# A nanobody against a Bacillaceae DUF3889 protein

The nanobody covers a helix and a neighbouring stretch of strand on its target, a DUF3889 domain-containing protein from Bacillaceae. All structures and binding effects described here are predicted by computation, not measured.

Target sequence: MNRILILLLLCLPAVLVQEQTQASAEAHVQSYEEYGRVAMKKTMEKYPGAQITDYLHVGKKTKGIISTETFKLVLKERGKTFEIFVYVEYNEKTKKVTNVTFKDA

Starting nanobody: QVQLVESGGGLVQPGGSLRLSCAASGSTVIFLLMGWYRQAPGEQRESVASMNRRGQAFYADSVKGRFTISRDNAKNTVALQMNSLKPEDTAVYYCHAFAFRLGELLDYWGQGTQVTVSS

Predicted starting complex, target first:
């Protein structure tokens, strides 16, 4: 999470920062990682008593403007271990998540 | 306090090789994923490679077949063997790890190590 990025747009009339924010400070974390965090957050909401013990980025598929990142998570809940697939769909242009679905592995 | 410490960067000729290493210091944190990002001047930071605890790896298309990621869970280390280096691989390389700790997902970043490939 790059909290420093936020403060640059508001406070200063100093234009010296503007060029930096356009060229490289727009650098957010690589896109599949952001969707992995979404996958884990949604998984914790679905399985609030579970511990995530393993995580794999399986891959990305794109059809038109919709991309789907696939993750495999290993969960432990009440002494039992199980695996799930989490599919995070997003609009490739806006980068906004449009759907999150789960499948037992 | 968890800290990631990179080493192994430097200057190399095109076609050469480098090995980056990253060690995690600190507690018994379980790292779900360890890997490497890179950022060249004027570009966005990009994922290079990552590996989960089972040793399954992901590679960016631009480095497949040339780079190999490895991980030692007992030592909490991750390494990146970079072969057949090209000028386009010139960047600051950052170690990155995801951890699950006390019900929270936390990112850890190293300070970065410079890799320069020039003829």
């Amino acid at each position: 999470m790059n909290r420093i990025l936020i403060l640059l747009l508001l406070c200063l009339p100093a234009v010296l920062v503007q060029e930096q924010t356009q060229a490289s400070a727009e650098a957010h974390v690589q896109s599949y990682e952001e969707y992995g965090r979404v996958a884990m957050k949604k998984t914790m909401e679905k399985y609030p008593g579970a511990q995530i013990t393993d995580y794999l980025h399986v891959g990305k598929k794109t059809k038109g403007i919709i991309s789907t990142e696939t993750f495999k998570l290993v969960l432990k809940e009440r002494g039992k271990t199980f695996e799930i697939f989490v599919y995070v769909e997003y609009n490739e242009k806006t980068k906004k998540v449009t759907n999150v679905t789960f499948k037992d592995a | 306090q968890v800290q990631l410490v990179e080493s192994g960067g430097g200057l190399v000729q095109p076609g050469g090789s480098l090995r980056l290493s990253c060690a995690a210091s600190g507690s018994t944190v379980i790292f779900l994923l360890m890997g490497w990002y890179r950022q060249a001047p004027g570009e966005q930071r990009e994922s290079v490679a990552s590996m989960n605890r089972r040793g399954q790896a992901f590679y960016a298309d631009s480095v497949k077949g040339r780079f190999t990621i490895s991980r030692d869970n007992a030592k909490n280390t991750v390494a990146l063997q970079m072969n057949s280096l090209k000028p386009e691989d010139t960047a600051v390389y950052y170690c990155h790890a995801f951890a699950f700790r006390l019900g929270e997902l936390l990112d850890y970043w190293g300070q970065g190590t410079q890799v320069t490939v020039s003829s």

Residues are numbered sequentially along each chain, not by an antibody scheme. At the start, the binder's CDR3 loop lies against Arg37, Met40 and Met44 of the target helix, while CDR1 and CDR2 meet the strand from Ile52 to His57. Each round edits the working design, the best so far, and is compared with it.

## The helix face and the strand beside it

Q: In round 1, what does Asp107→Glu do in CDR3?

A: It is predicted to diminish binding, and is dropped. Binder Asp107 forms a salt bridge with target Arg37 but also lies near the like-charged Glu33. Glutamate keeps the charge and reaches farther, which may suit this arrangement poorly, though the variant has no reliable placement to check.

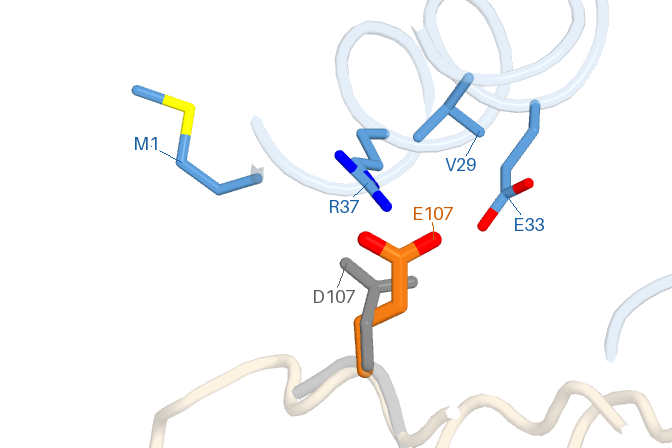
Asp107→Glu overlaid on the earlier pose near target Glu33 and Arg37, with the old side chain gray, the new one orange and target residues blue. Only one of the repeated predictions is pictured each time, with dashes for its possible hydrogen bonds; the description keeps to bonds found in a majority of the models.

Q: Round 2 combines Leu32→Phe in CDR1 with Phe98→Trp and Asp107→Met in CDR3. How does it fare?

A: It ranks lower and is set aside. Binder Leu32 rests against target Ile52, Thr53 and Tyr55, and binder Phe98 against Glu33 and Arg37. Both side chains grow, while methionine gives up the salt bridge to Arg37. The resulting pose is uncertain, and no single edit can be blamed.

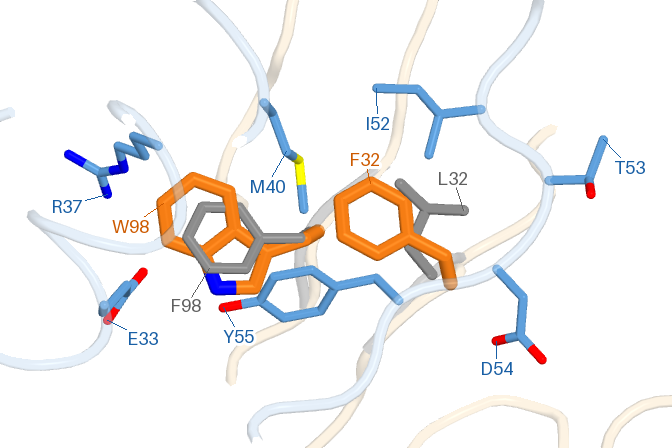
Leu32→Phe and Phe98→Trp overlaid on the earlier pose, with target Glu33, Arg37, Ile52 and Tyr55.

Q: What follows from Phe58→Met in CDR2, in round 3?

A: Predicted binding is about unchanged, so phenylalanine stays. Its ring touches target Tyr32 and His57, whereas the flexible methionine lies along Leu56, His57 and Val58. One set of contacts seems to replace the other evenly.

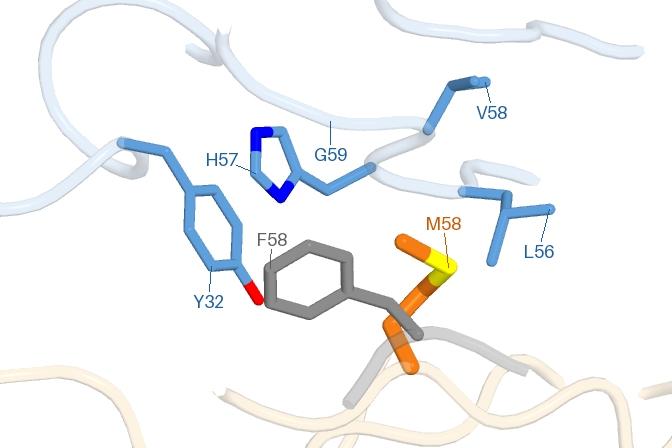
Phe58→Met with target Tyr32, Leu56, His57 and Val58.

Q: Round 4 takes Leu32→Phe alone. What happens?

A: The variant ranks lower and is discarded, with no dependable pose. The space that leucine fills against target Ile52, Thr53 and Tyr55 may not accept a larger, rigid ring. This edit could therefore account for part of round 2's result.

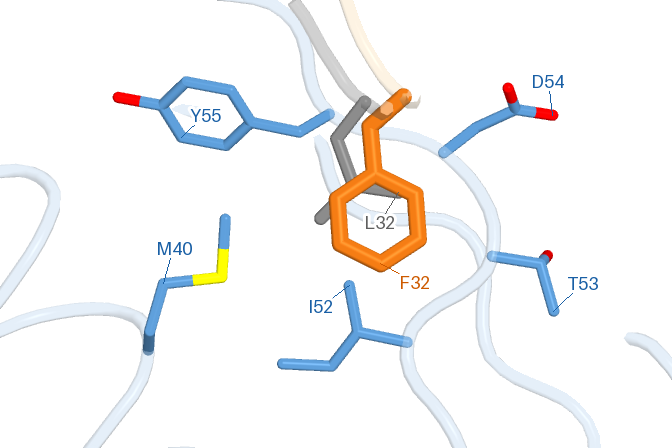
Leu32→Phe beside target Ile52, Thr53 and Tyr55.

Q: What about round 5, with Ser50→Asp and Arg53→Tyr in CDR2, plus Asp107→Gly?

A: The set is predicted to diminish binding sharply, and is not kept. Binder Ser50 only grazes target Tyr32, and binder Arg53 has little contact with Thr53 and Asp54. The edits add a negative charge and remove a positive one near an acidic residue, while glycine cannot bridge to Arg37. Any of these could matter, and the new placement is unresolved.

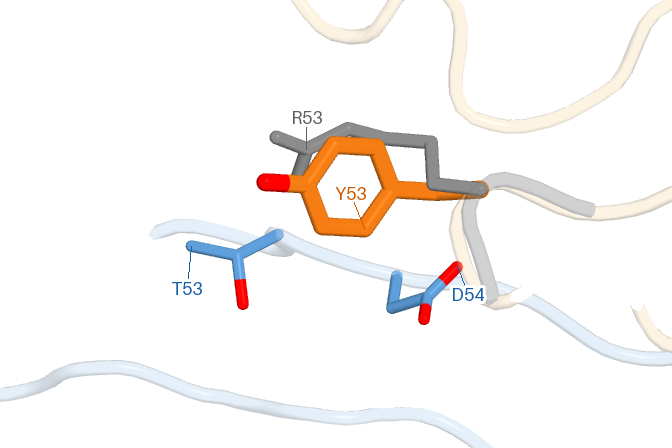
Arg53→Tyr overlaid on the earlier pose by target Thr53 and Asp54.

Q: Round 6 brings Phe98→Tyr, Phe100→Met and Asp107→Glu together in CDR3. What is the result?

A: The trio is predicted to boost binding and becomes the working design. The pose shifts, and binder Tyr98 lies against target Arg37 and Met40, where phenylalanine met Glu33 and Arg37. Met100 retains the contacts with target Met44, Gln51 and Ile52. Glu107 bridges to Arg37 without the unfavorable closeness to Glu33.

The credit belongs to the combination. Since Asp107→Glu alone ranks lower, its effect appears to depend on its neighbours.

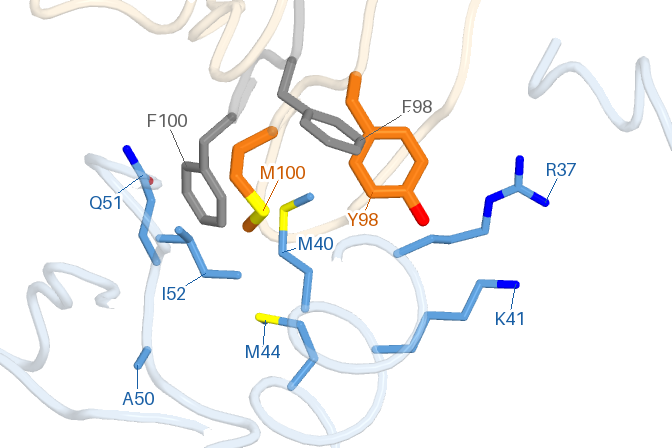
Phe100→Met and Phe98→Tyr with target Arg37, Met40, Met44, Gln51 and Ile52.

## The strand backbone and the CDR3 loop

Q: In round 7, how do Asn52→Ile and Gln56→Asp in CDR2 fare alongside Glu107→Gln?

A: They rank far lower and are rejected. Binder Asn52 hydrogen-bonds to the backbone of target Tyr55, and binder Gln56 to that of His57. Isoleucine's side chain cannot make such a bond, aspartate is shorter than glutamine, and a neutral Gln107 forfeits the salt bridge to Arg37. These combined losses may explain why no convincing pose emerges.

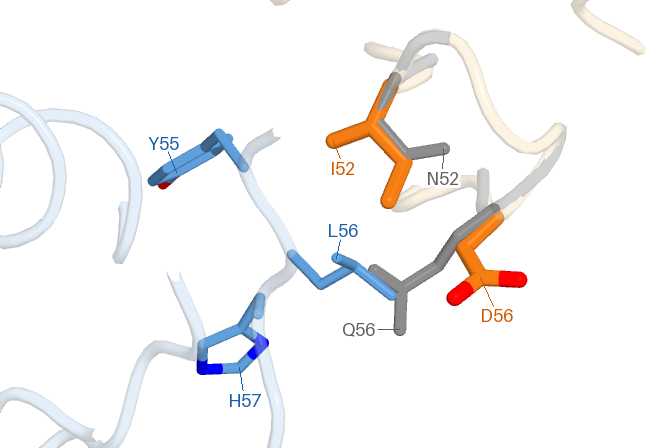
Asn52→Ile and Gln56→Asp overlaid on the earlier pose along target Tyr55, Leu56 and His57.

Q: What does Ala99→Val in CDR3 do in round 8?

A: It ranks higher and joins the working design. Neither side chain makes a lasting contact with the target, so direct contacts do not explain the gain. The pose shifts, and the branched valine may help shape the loop between binder Tyr98 and Met100.

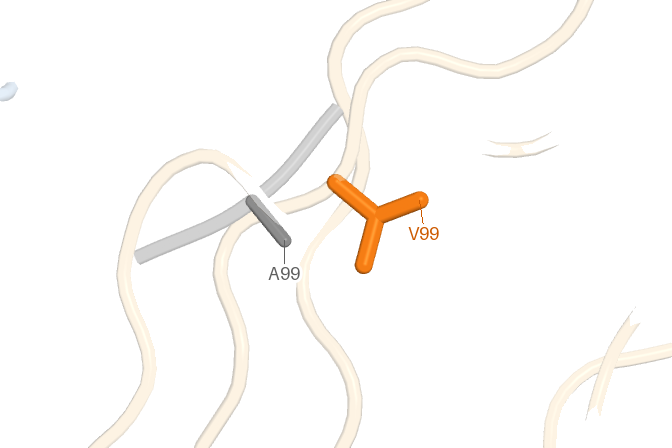
Ala99→Val, with no target residue near enough to be drawn.

Q: And Leu102→Gly, farther along CDR3, in round 9?

A: This is predicted to diminish binding, so leucine remains. Leucine merely brushes target Gln51, whereas glycine's backbone hydrogen-bonds to it, and binder Ile30 gains contact with it too. The added contacts do not explain the decline, but glycine may make the loop too flexible.

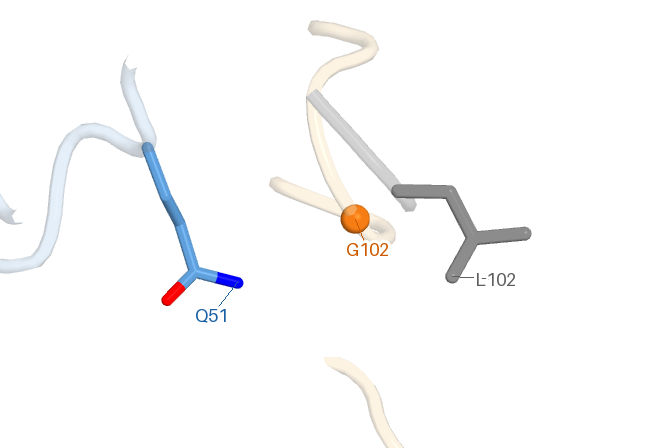
Leu102→Gly beside target Gln51.

## Around target Tyr55 and Arg37

Q: Round 10 makes the CDR1 edit Leu33→Ser. How does the design respond?

A: The edit is predicted to boost binding greatly, and is carried forward. Serine touches target Tyr55 just as leucine does, but the pose shifts. In the binder's framework, Tyr37 exchanges a hydrogen bond to target Arg37 for one to Glu34, and Gln44 reaches target Lys95. Binder Ile30 loses touch with Thr53, and binder Leu32 with Ile52. The smaller side chain may let the whole nanobody settle into a better fit.

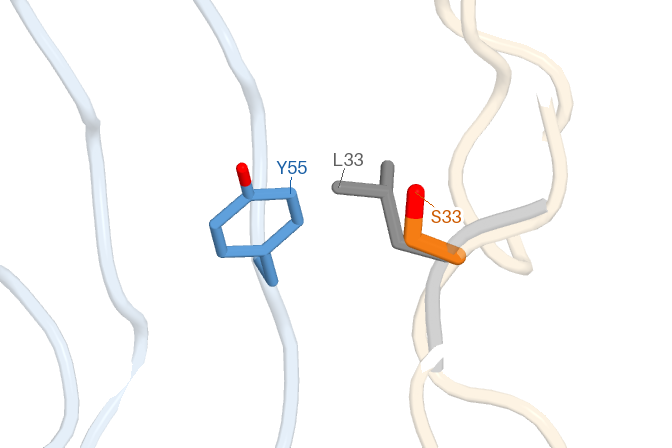
Leu33→Ser against target Tyr55, with the old binder overlaid on the new pose.

Q: What comes of Arg54→Asn and Gln56→Val in CDR2, together with Glu107→Tyr, in round 11?

A: The variant ranks far lower and is abandoned, its placement uncertain. Binder Arg54 pairs with target Asp54, Gln56 leans on target Leu56, and Glu107 pairs with target Arg37, though close to the acidic Glu34. Losing both salt bridges is a plausible cause, but the edits are not separated.

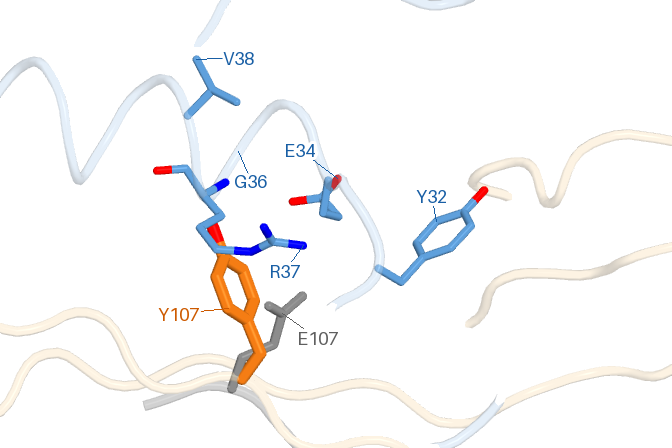
Glu107→Tyr overlaid on the earlier pose near target Tyr32, Glu34 and Arg37.

Q: Round 12 changes a residue in each CDR, with Leu32→Val, Asn52→Met and Tyr98→Asn. What is the outcome?

A: A steep fall in predicted binding leaves the working design as it is. Binder Tyr98 now hydrogen-bonds to target Glu34 and the Arg37 backbone, while nestling against Arg37, Met40 and Tyr55. Asparagine is probably too small to do all this. Methionine gives up Asn52's bond to the target strand, and valine shortens the side chain touching target Thr53. No trustworthy pose shows which matters most.

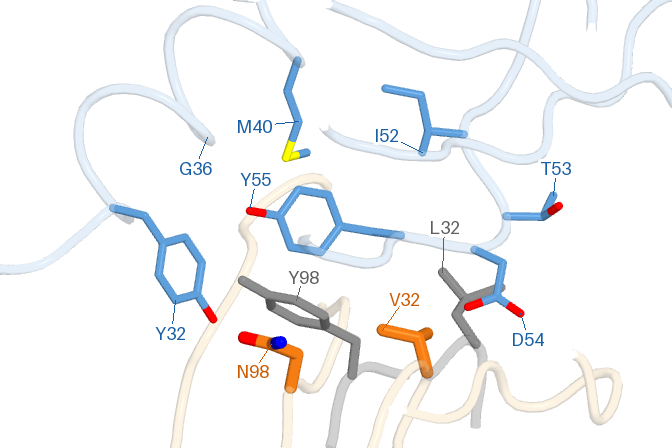
Tyr98→Asn and Leu32→Val with target Met40, Thr53 and Tyr55.

Q: What does Phe58→Tyr do in round 13?

A: It ranks about level, and phenylalanine is retained. Both rings lie against target His57 and Gly59, and the added hydroxyl finds no evident partner. Together with round 3, this suggests a tolerant position.

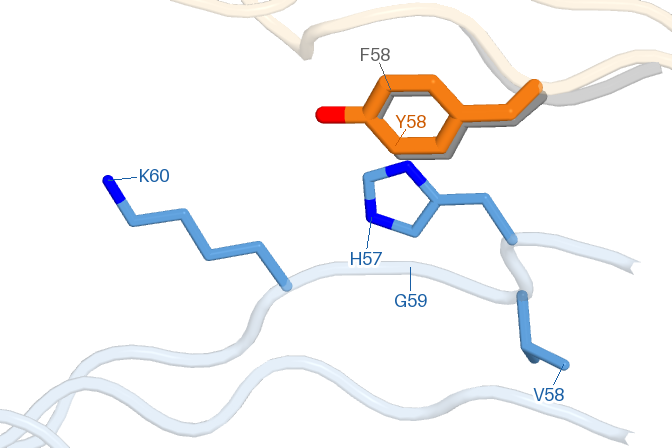
Phe58→Tyr beside target His57 and Gly59.

Q: In round 14, how does Arg53→His fare with Tyr98→Asn and the CDR3 edit Leu105→Trp?

A: The combination ranks lower and is not adopted. Binder His53 hydrogen-bonds to target Asp54, replacing arginine's bond to the Thr53 backbone. Trp105 spreads over target Met40, Met44 and Tyr55, where leucine touches Arg37 and Met40. Asn98, however, holds none of tyrosine's contacts. That loss is the likeliest cause, although no edit is isolated.

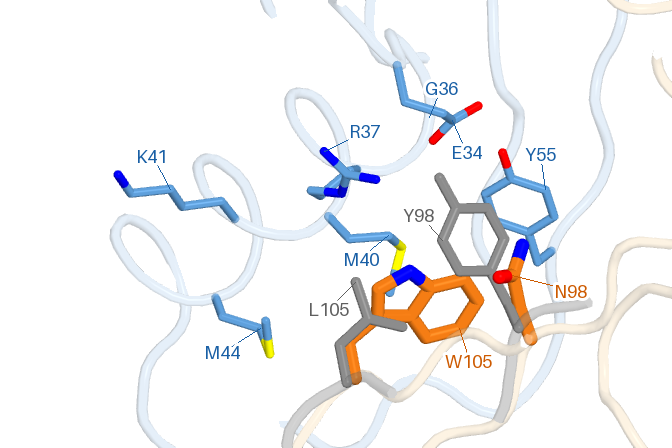
Leu105→Trp and Tyr98→Asn with target Glu34, Arg37, Met40, Met44 and Tyr55.

Q: What happens with Ser33→Thr in round 15?

A: It ranks far lower, so serine stays. Threonine adds only a methyl group beside target Tyr55, yet the binder can no longer be placed reliably. Size alone is an incomplete explanation, because the larger leucine allows a defined pose in earlier designs. Branching right next to the backbone may be what fits badly.

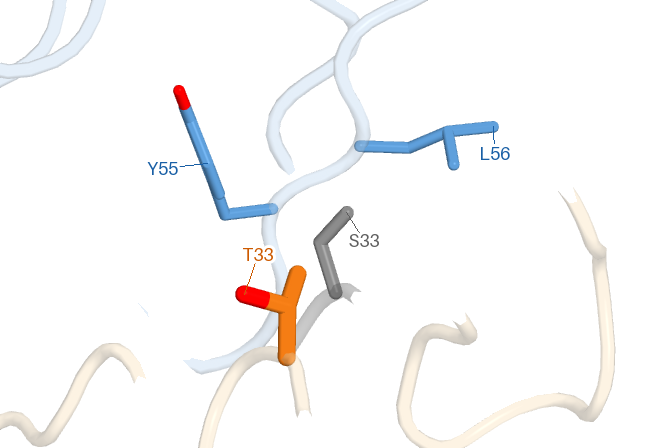
Ser33→Thr near target Tyr55 and Leu56.

Q: What does Asn52→Lys do in round 16?

A: It is predicted to diminish binding severely, and is left out. A long, charged side chain replaces the short amide bonded to the backbone of target Tyr55, and the pose becomes doubtful. This single edit suggests that the bond matters, in keeping with the isoleucine and methionine variants of rounds 7 and 12.

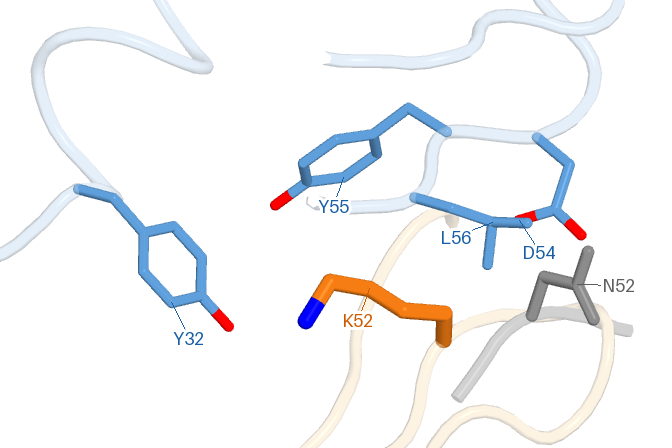
Asn52→Lys with target Asp54, Tyr55 and Leu56.

## The whole interface

The best design overall comes from round 10 and carries Leu33→Ser, Phe98→Tyr, Ala99→Val, Phe100→Met and Asp107→Glu. It ranks far higher than the starting nanobody, and its interface is predicted with confidence.

Final nanobody: QVQLVESGGGLVQPGGSLRLSCAASGSTVIFLSMGWYRQAPGEQRESVASMNRRGQAFYADSVKGRFTISRDNAKNTVALQMNSLKPEDTAVYYCHAYVMRLGELLEYWGQGTQVTVSS

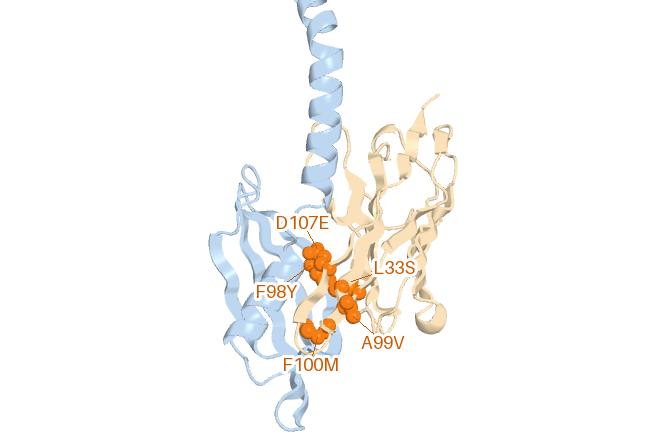
The final complex, with the target pale blue, the binder pale orange and the side chains that differ from the start as orange spheres.

Along the target strand, the predictions favor a small, unbranched serine at binder position 33 beside Tyr55, and an asparagine at 52 to bond with the strand's backbone. The best design also keeps Leu32 against target Thr53 and Arg54 paired with target Asp54. Binder position 58 accepts phenylalanine, tyrosine or methionine about equally in the designs where they are tried.

Along the helix, the predictions favor binder Tyr98 reaching target Glu34, Arg37 and Met40, with nonpolar Met100 and Leu105 covering the target's methionines. An acidic residue at 107 pairs with target Arg37. Support for these choices comes from combined edits, whereas Val99 helps as a single edit without steady target contact.

The predictions argue against phenylalanine at binder position 32, threonine at 33, replacing Asn52 and glycine at 102. Every combination that shrinks Tyr98 or removes the negative charge at 107 also ranks lower.